Student: The target is the toxin component of an Actinomycetaceae toxin-antitoxin system: MRFEFTDSADKHGIPHADAEYAVMHHVDYEILHPRRPGEQSFMFVGLPHALARRYLEVGVAVDGRGRRIVFHAMEVTDLYRHLLPPTDQ

The starting design is a nanobody: EVQLVESGGGVVQPGRSLRLSCAASGFTFSSYGMHWVRQAPGKGLEWIGWILLAGLTFYNPSLKSLVTISRDDSTNTLYLQMNSLRAEDTAIYYCAREARGHSRHRFDYWGKGTLVTVSS

A model of the two together, with the target as the first chain:
């Protein structure tokens, strides 16, 4: 199953492959409040590739039809830094 | 005590389907992401996929058309459905619990594995 990307996910210039890698190989995630019934949303944190040193935060929604939508991707911010390993916070 | 026990392995003919189970106990199963991983003879570990809360799944791209991961939180059971089995799918299959809050340890508990042998 492939991820779909919104325009907002492209806002910070993260390549789709990097965002997908970070979700696939996340180090942790947080469940976000759903914006509407039947939708589930997550904020994943993970590296964009195996040799990377900077983490991404990647927001993913699963809609009522099971589509996987990336709505947010950028370098990790202070809001989600607590999801990183203690040595990388 | 966290326990993960795989079952459903065995000898199957190529082209057949097989469903593996992983019985979980000792933790709140519904609160954890779960993974399937396999190891073919003489090979390294190969990640198959994960399933998180709300049934969000992601698969190894090389396997995505052949496998389906599901979970039943009411019975604390993780499932792996495999279709169109090939000889190269011969492996020990493990379920693993996703470690939370750690980058150096993707999994914190593993099952003992169940052997699948695909042979004509």
């Amino acid at each position: 199953m492939r991820f779909e990307f919104t325009d907002s996910a492209d806002k910070h210039g993260i390549p789709h492959a990097d965002a997908e890698y970070a979700v696939m190989h996340h180090v942790d995630y947080e469940i976000l409040h759903p914006r509407r019934p039947g939708e589930q949303s997550f904020m994943f944190v993970g590296l964009p590739h195996a040799l990377a040193r900077r983490y991404l935060e990647v927001g993913v929604a699963v809609d009522g039809r099971g589509r996987r939508i990336v709505f947010h991707a950028m370098e990790v911010t202070d809001l989600y830094r607590h999801l990183l390993p203690p040595t990388d916070q | 005590e966290v326990q993960l026990v795989e079952s459903g392995g065995g000898v199957v003919q190529p082209g057949r389907s097989l469903r593996l189970s992983c019985a979980a106990s000792g933790f709140t199963f519904s609160s954890y992401g779960m993974h399937w991983v396999r190891q073919a003879p003489g090979k390294g570990l190969e990640w198959i996929g994960w399933i998180l809360l709300a049934g969000l799944t992601f698969y190894n791209p090389s396997l995505k058309s052949l496998v389906t991961i599901s979970r039943d939180d009411s019975t604390n059971t993780l499932y792996l459905q495999m279709n169109s089995l090939r000889a190269e799918d011969t492996a020990i299959y493990y379920c693993a619990r996703e470690a939370r809050g750690h980058s150096r340890h993707r999994f914190d508990y593993w099952g003992k594995g169940t052997l699948v042998t695909v042979s004509s």

How does it sit?

Tutor: Its CDR2 covers a largely hydrophobic patch: W50, L52, L56 and F58 together meet target F3, V23, M24, Y29, F42, F44 and V62. CDR3 supplies polar contacts, including E98 to target H26, R100 to target D28 and R106 to the backbone of target M24. Numbering is sequential along each chain. All structures and binding effects here are computed, not measured.

Student: What does the substitution E98->Y do in the binder's CDR3?

Tutor: The modelled interaction gets weaker. Glutamate lies against target H26 and hydrogen-bonds to it. A bulky, neutral tyrosine may suit that histidine less, though the variant cannot be placed reliably. The start remains the incumbent, the best design so far, on which each round builds.

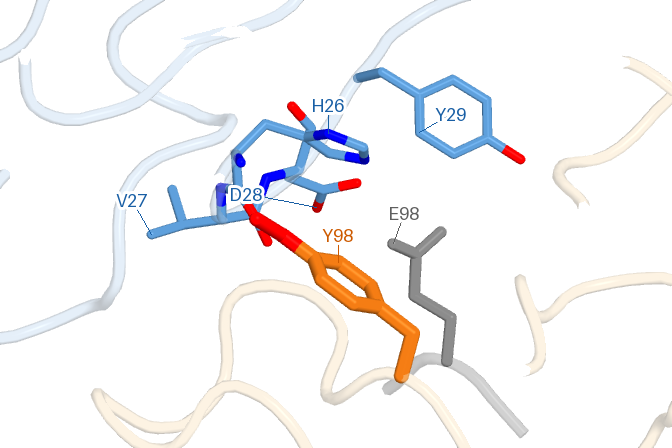
E98->Y beside target H26, D28 and Y29, with the old side chain gray, the new one orange and target residues blue. Each close-up shows one of several predicted models, with close polar atoms joined by dashes; some don't hold up in repeat predictions, and the text doesn't count them.

Student: And R100->L, in the same loop?

Tutor: That makes the modelled interaction much weaker. Arginine forms a salt bridge with target D28, and both touches target Y29 and hydrogen-bonds to its backbone. Leucine's side chain can form neither polar link, a likely explanation, although its pose is uncertain.

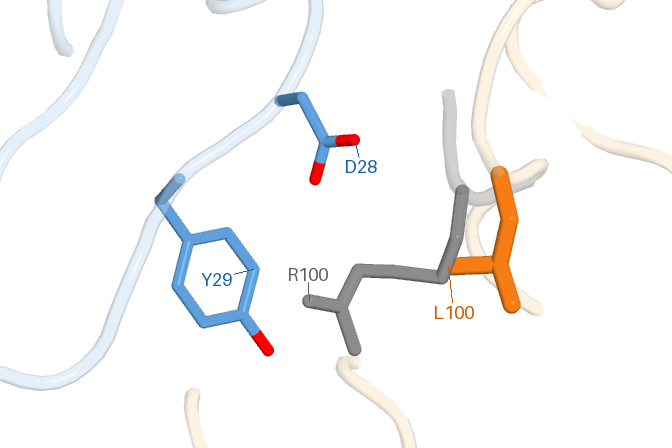
R100->L near target D28 and Y29, with the variant laid onto the earlier pose.

Student: What about L56->F, E98->N and R100->G together?

Tutor: The modelled interaction weakens. In the incumbent, L56 nestles among target F42, F44, V62 and R68. Phenylalanine might crowd them, while the other substitutions remove the charges facing target H26 and D28. No dependable pose emerges, and the effects cannot be separated.

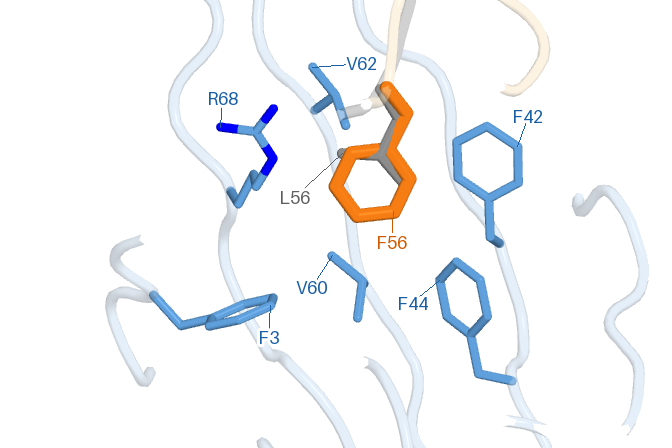
L56->F among target F42, F44, V62 and R68.

Student: How does F58->M fare in CDR2?

Tutor: It gives a stronger modelled interaction and becomes the incumbent. Both side chains rest on target F3 and M24, so the contacts alone don't explain the gain. Flexible methionine may fit this hydrophobic surface more comfortably than a rigid ring.

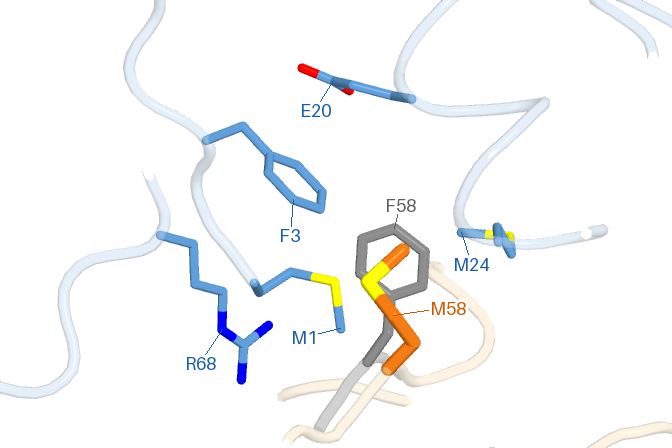
F58->M beside target F3 and M24.

Student: What happens with L52->H?

Tutor: The modelled interaction becomes far weaker. This CDR2 leucine sits against the rings of target H26, Y29 and F44. Histidine is more polar and differently shaped, which probably suits that patch poorly, but its own contacts are unresolved.

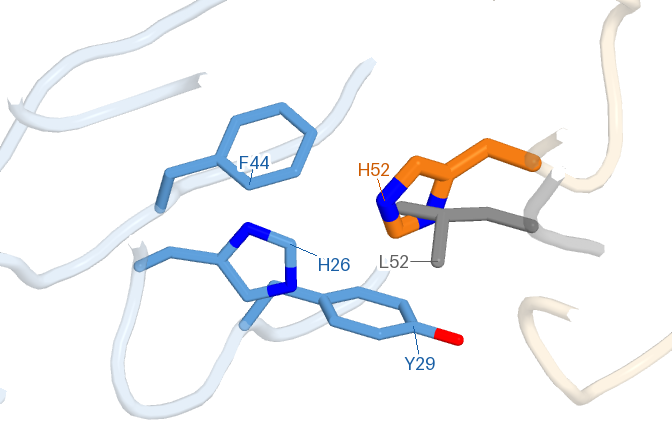
L52->H near target H26, Y29 and F44.

Student: And R106->T in CDR3?

Tutor: Again the modelled interaction is much weaker. Arginine donates a hydrogen bond to the backbone of target M24. Threonine is probably too short to reach it, though there is no trustworthy pose to confirm this.

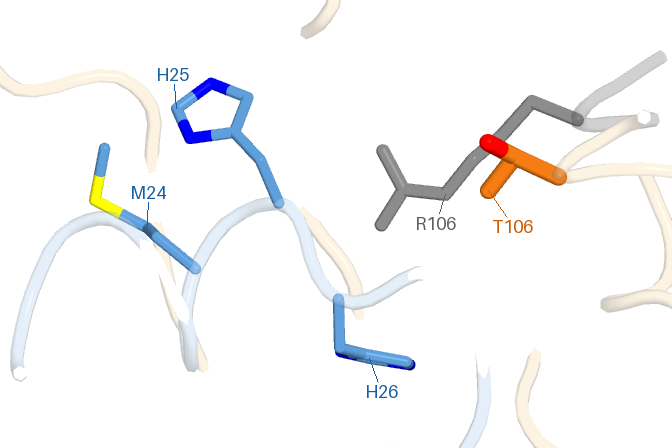
R106->T beside target M24, H25 and H26.

Student: What does W50->L do in CDR2?

Tutor: It weakens the modelled interaction sharply. Tryptophan spans target V23, H26 and F44 and hydrogen-bonds to the backbone of target M24, whereas leucine only grazes H26. Binder M58 also trades target F3 for F44. Hydrophobicity alone seems insufficient without the broad ring and its NH donor.

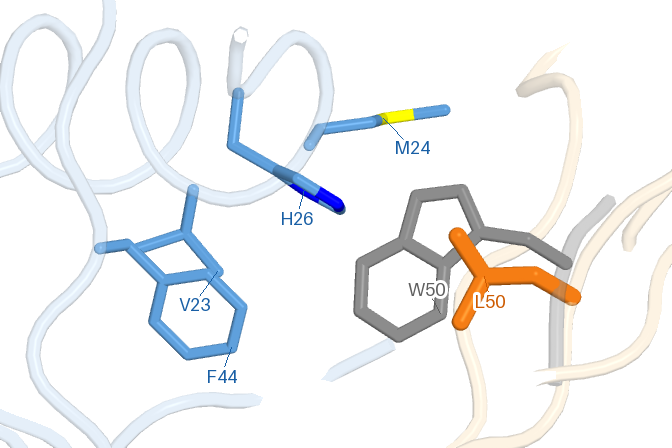
W50->L among target V23, M24, H26 and F44.

Student: Suppose a round combines A54->G, M58->F and H102->R?

Tutor: The modelled interaction comes out weaker. Binder A54 leans on target Q40 and binder H102 on target P86, and their replacements scarcely reach those partners. F58 keeps target F3 and M24 and adds V23. Undoing the earlier methionine substitution may contribute, but so may either loosened contact.

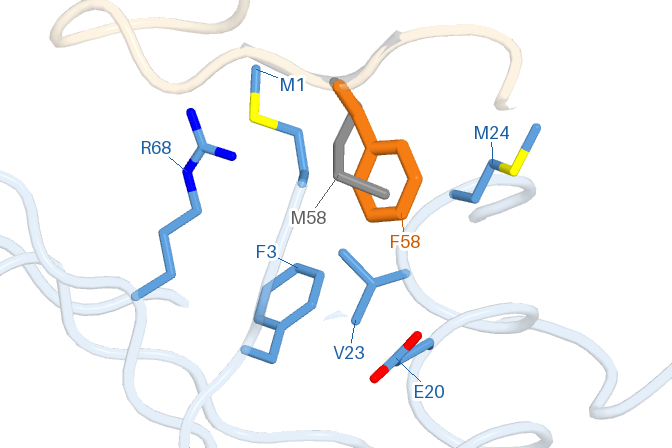
M58->F near target F3, V23 and M24.

Student: What about L53->M, T57->N and A99->M?

Tutor: The modelled interaction gets stronger, and all three enter the incumbent. In CDR2, L53 touches target I31 at this stage, while M53 also reaches Y29 and F42. N57 keeps threonine's hydrogen bonds to target R68, and CDR3 position 99 has no lasting contact either way. Binder W50 gains packing against target M24, while binder R106 loses its hydrogen bond there. Wider hydrophobic coverage is a plausible reason, but no substitution is isolated.

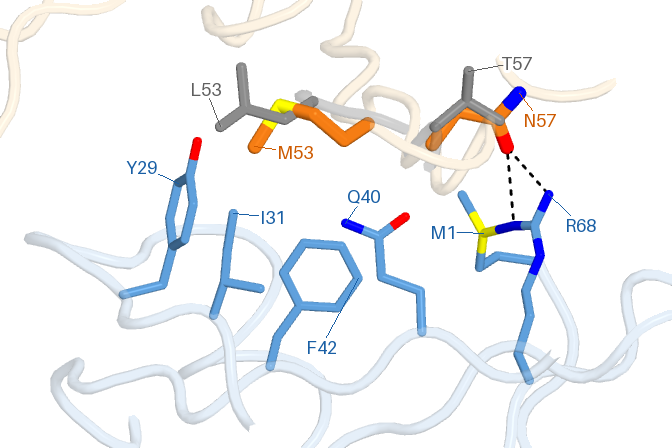
L53->M and T57->N beside target Y29, I31, F42 and R68.

Student: How does E98->L compare?

Tutor: Its modelled interaction is far weaker. Leucine cannot replace the hydrogen bond to target H26 and hardly meets that residue. Binder W47 gains contact with target H25, but binder W50, M58 and R100 lose packing against target M24, V23 and Y29, respectively. Alongside the tyrosine result, this suggests that H26 favors a carboxylate partner.

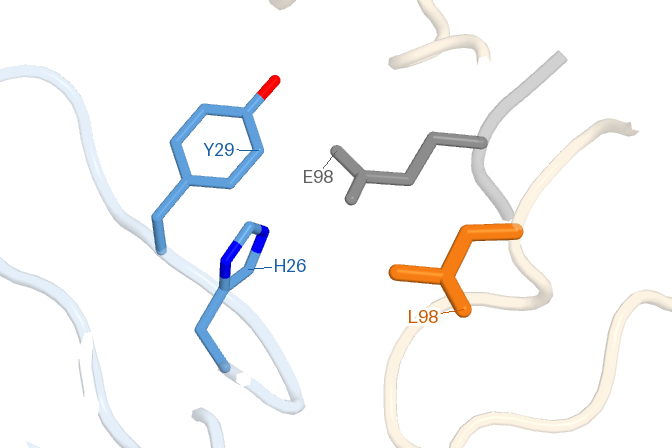
E98->L beside target H26 and Y29.

Student: And G101->N in CDR3?

Tutor: This strengthens the modelled interaction, so N101 is carried forward. Both residues hydrogen-bond to target D28 through their backbone, so no new contact accounts for it. Asparagine may restrain the loop while preserving that bond.

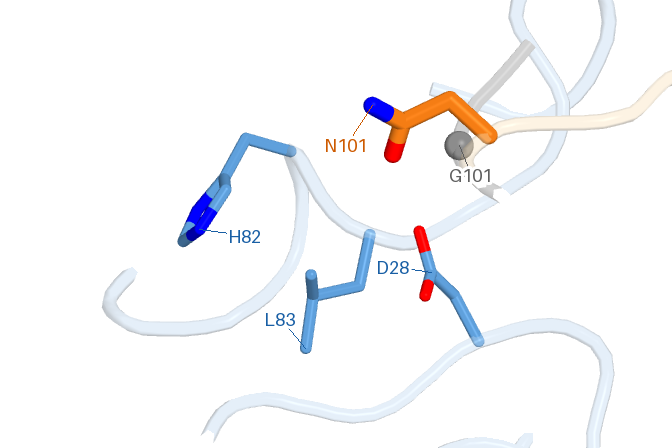
G101->N near target D28, H82 and L83.

Student: What follows from R100->T, N101->G and R106->G?

Tutor: A much weaker modelled interaction, with no reliable placement. The substitutions remove the arginine paired with target D28, undo the asparagine gain, and strip away R106's side chain, which in the incumbent again bonds to the backbone of target M24. Any of these could contribute.

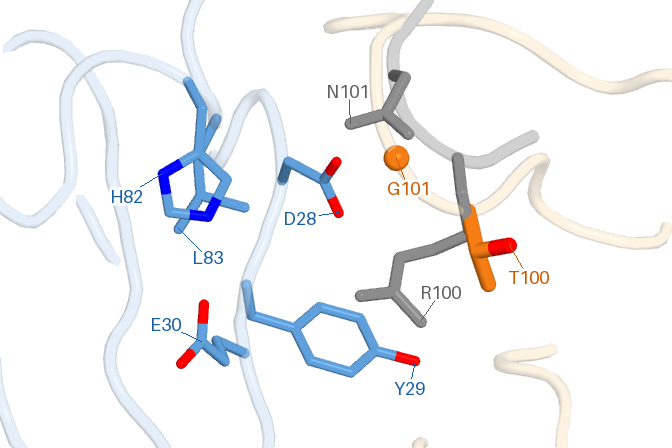
N101->G and R100->T near target D28 and Y29, with the variant laid onto the earlier pose.

Student: And G33->L, L56->N and N101->D?

Tutor: Together they leave the modelled interaction far weaker, and the pose is unclear. G33 in CDR1 just brushes target Y29, so leucine might crowd it. N56 brings a polar group to the hydrophobic site around target F42, F44 and V62, and D101 might repel target D28. These remain possibilities.

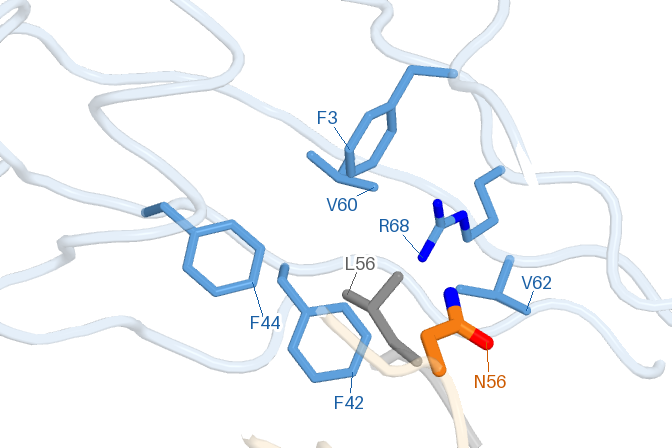
L56->N among target F42, F44, V62 and R68, with the variant laid onto the earlier pose.

Student: What does R100->P do?

Tutor: The modelled interaction weakens greatly. Arginine's salt bridge, hydrogen bond and packing at target D28 and Y29 all vanish, and proline holds no persistent contact. As with leucine, losing the long, positive side chain probably matters, and proline may also distort the loop.

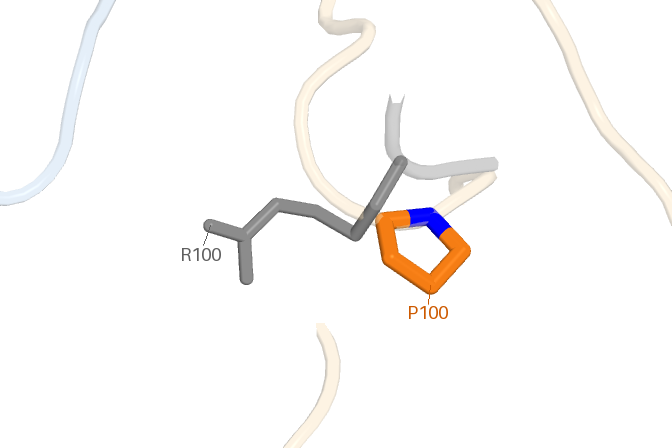
R100->P, with the old binder laid onto the new pose and no target residue close enough to draw.

Student: And next door, N101->P?

Tutor: Here too the modelled interaction gets much weaker. The backbone hydrogen bond to target D28 gives way to a glancing touch. Proline lacks the backbone NH that glycine and asparagine both offer, which likely explains the loss.

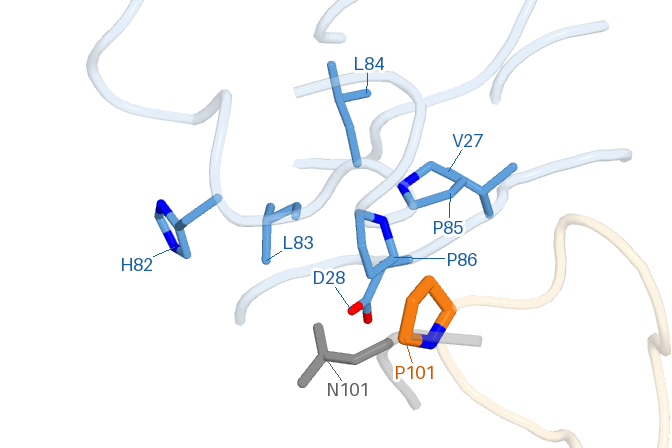
N101->P near target V27, D28, H82 and L83.

Student: How about L52->D?

Tutor: It yields a far weaker modelled interaction. The incumbent's leucine lies against target Y29, F42 and F44, where burying a charge should be costly. The variant's placement is uncertain, but the result agrees with histidine's in suggesting that polarity is unwelcome here.

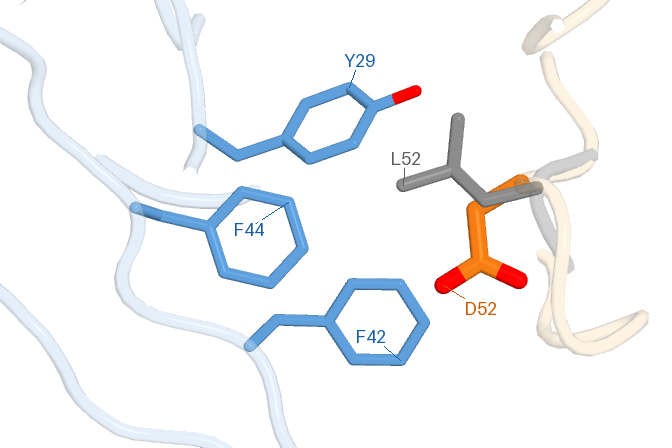
L52->D beside target Y29, F42 and F44, with the variant laid onto the earlier pose.

Student: What of L52->F with A54->G and H102->Y?

Tutor: The modelled interaction is much weaker, without a settled pose. Phenylalanine may be too large for leucine's site, and glycine removes the methyl touching target Q40. Tyrosine replaces a histidine that now rests on target V27 and hydrogen-bonds to its backbone. Their individual shares are unknown.

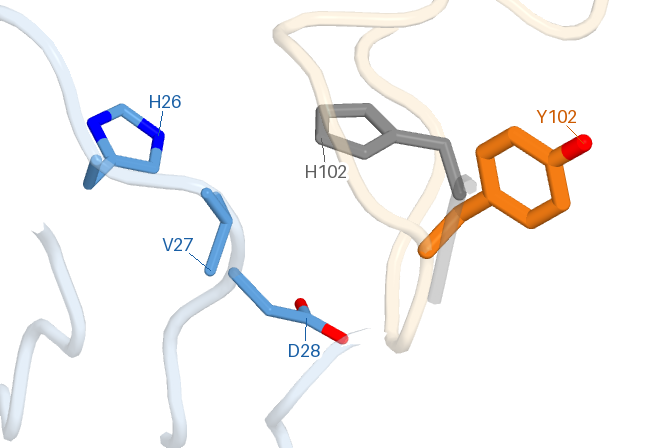
H102->Y near target H26, V27 and D28.

Student: And L56->V, S103->E and R106->S?

Tutor: They weaken the modelled interaction greatly. The shorter V56 keeps target F42 and V62 but loses F44 and R68, and S106 loses the bond to target M24. In CDR3, S103 only skims target P85, and E103 is similarly peripheral at V27, P85 and P86. Binder A54 and M58 also let go of target Q40 and V23, respectively. Lost reach at 56 and 106 is a plausible cause, though neither is tested alone here.

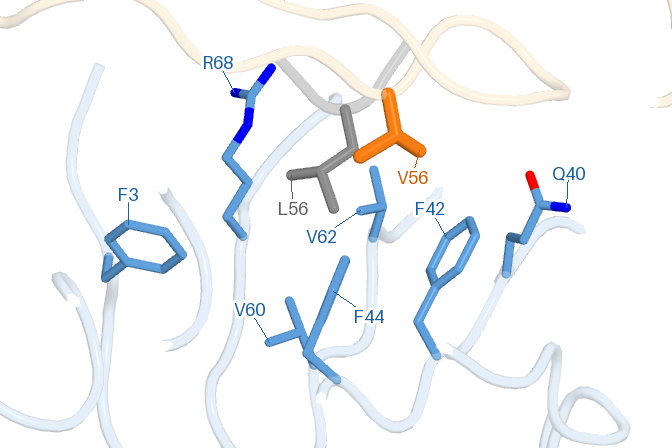
L56->V among target F42, F44, V62 and R68.

Student: Which design ranks highest overall?

Tutor: The one carrying L53->M, T57->N, F58->M, A99->M and G101->N, whose modelled interaction is far stronger than the start's: EVQLVESGGGVVQPGRSLRLSCAASGFTFSSYGMHWVRQAPGKGLEWIGWILMAGLNMYNPSLKSLVTISRDDSTNTLYLQMNSLRAEDTAIYYCAREMRNHSRHRFDYWGKGTLVTVSS

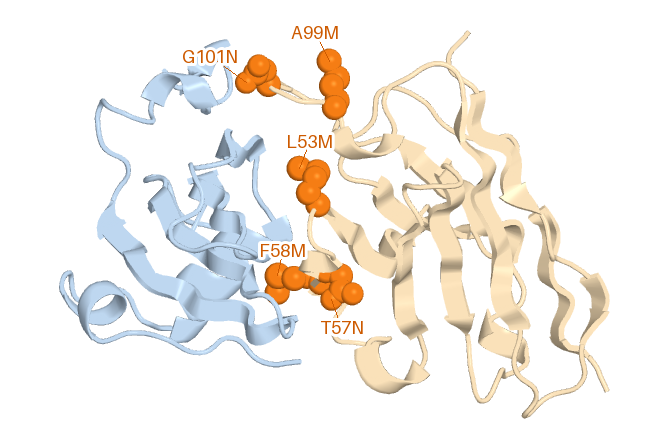
The whole final complex, with the target pale blue, the binder pale orange and side chains that differ from the start as orange spheres.

Student: So what does this target want from a binder?

Tutor: The predictions favor a well-fitted hydrophobic CDR2 beside a polar CDR3. In CDR2, that means tryptophan at 50 against target V23, M24, H26 and F44, leucine at 52 among the target's aromatic rings, and methionine over phenylalanine at 58. Binder M53, N57 and M99 are supported only as a group. Leucine looks suitable at 56, though its replacements always come with other substitutions.

In CDR3, they favor glutamate at 98 for target H26, arginine at 100 for target D28 and Y29, asparagine at 101 with its backbone NH available to D28, and arginine at 106 near the backbone of target M24. They argue against polar residues at 52, shrinking 50 or 106, removing the charge at 98 or 100, and proline at 100 or 101.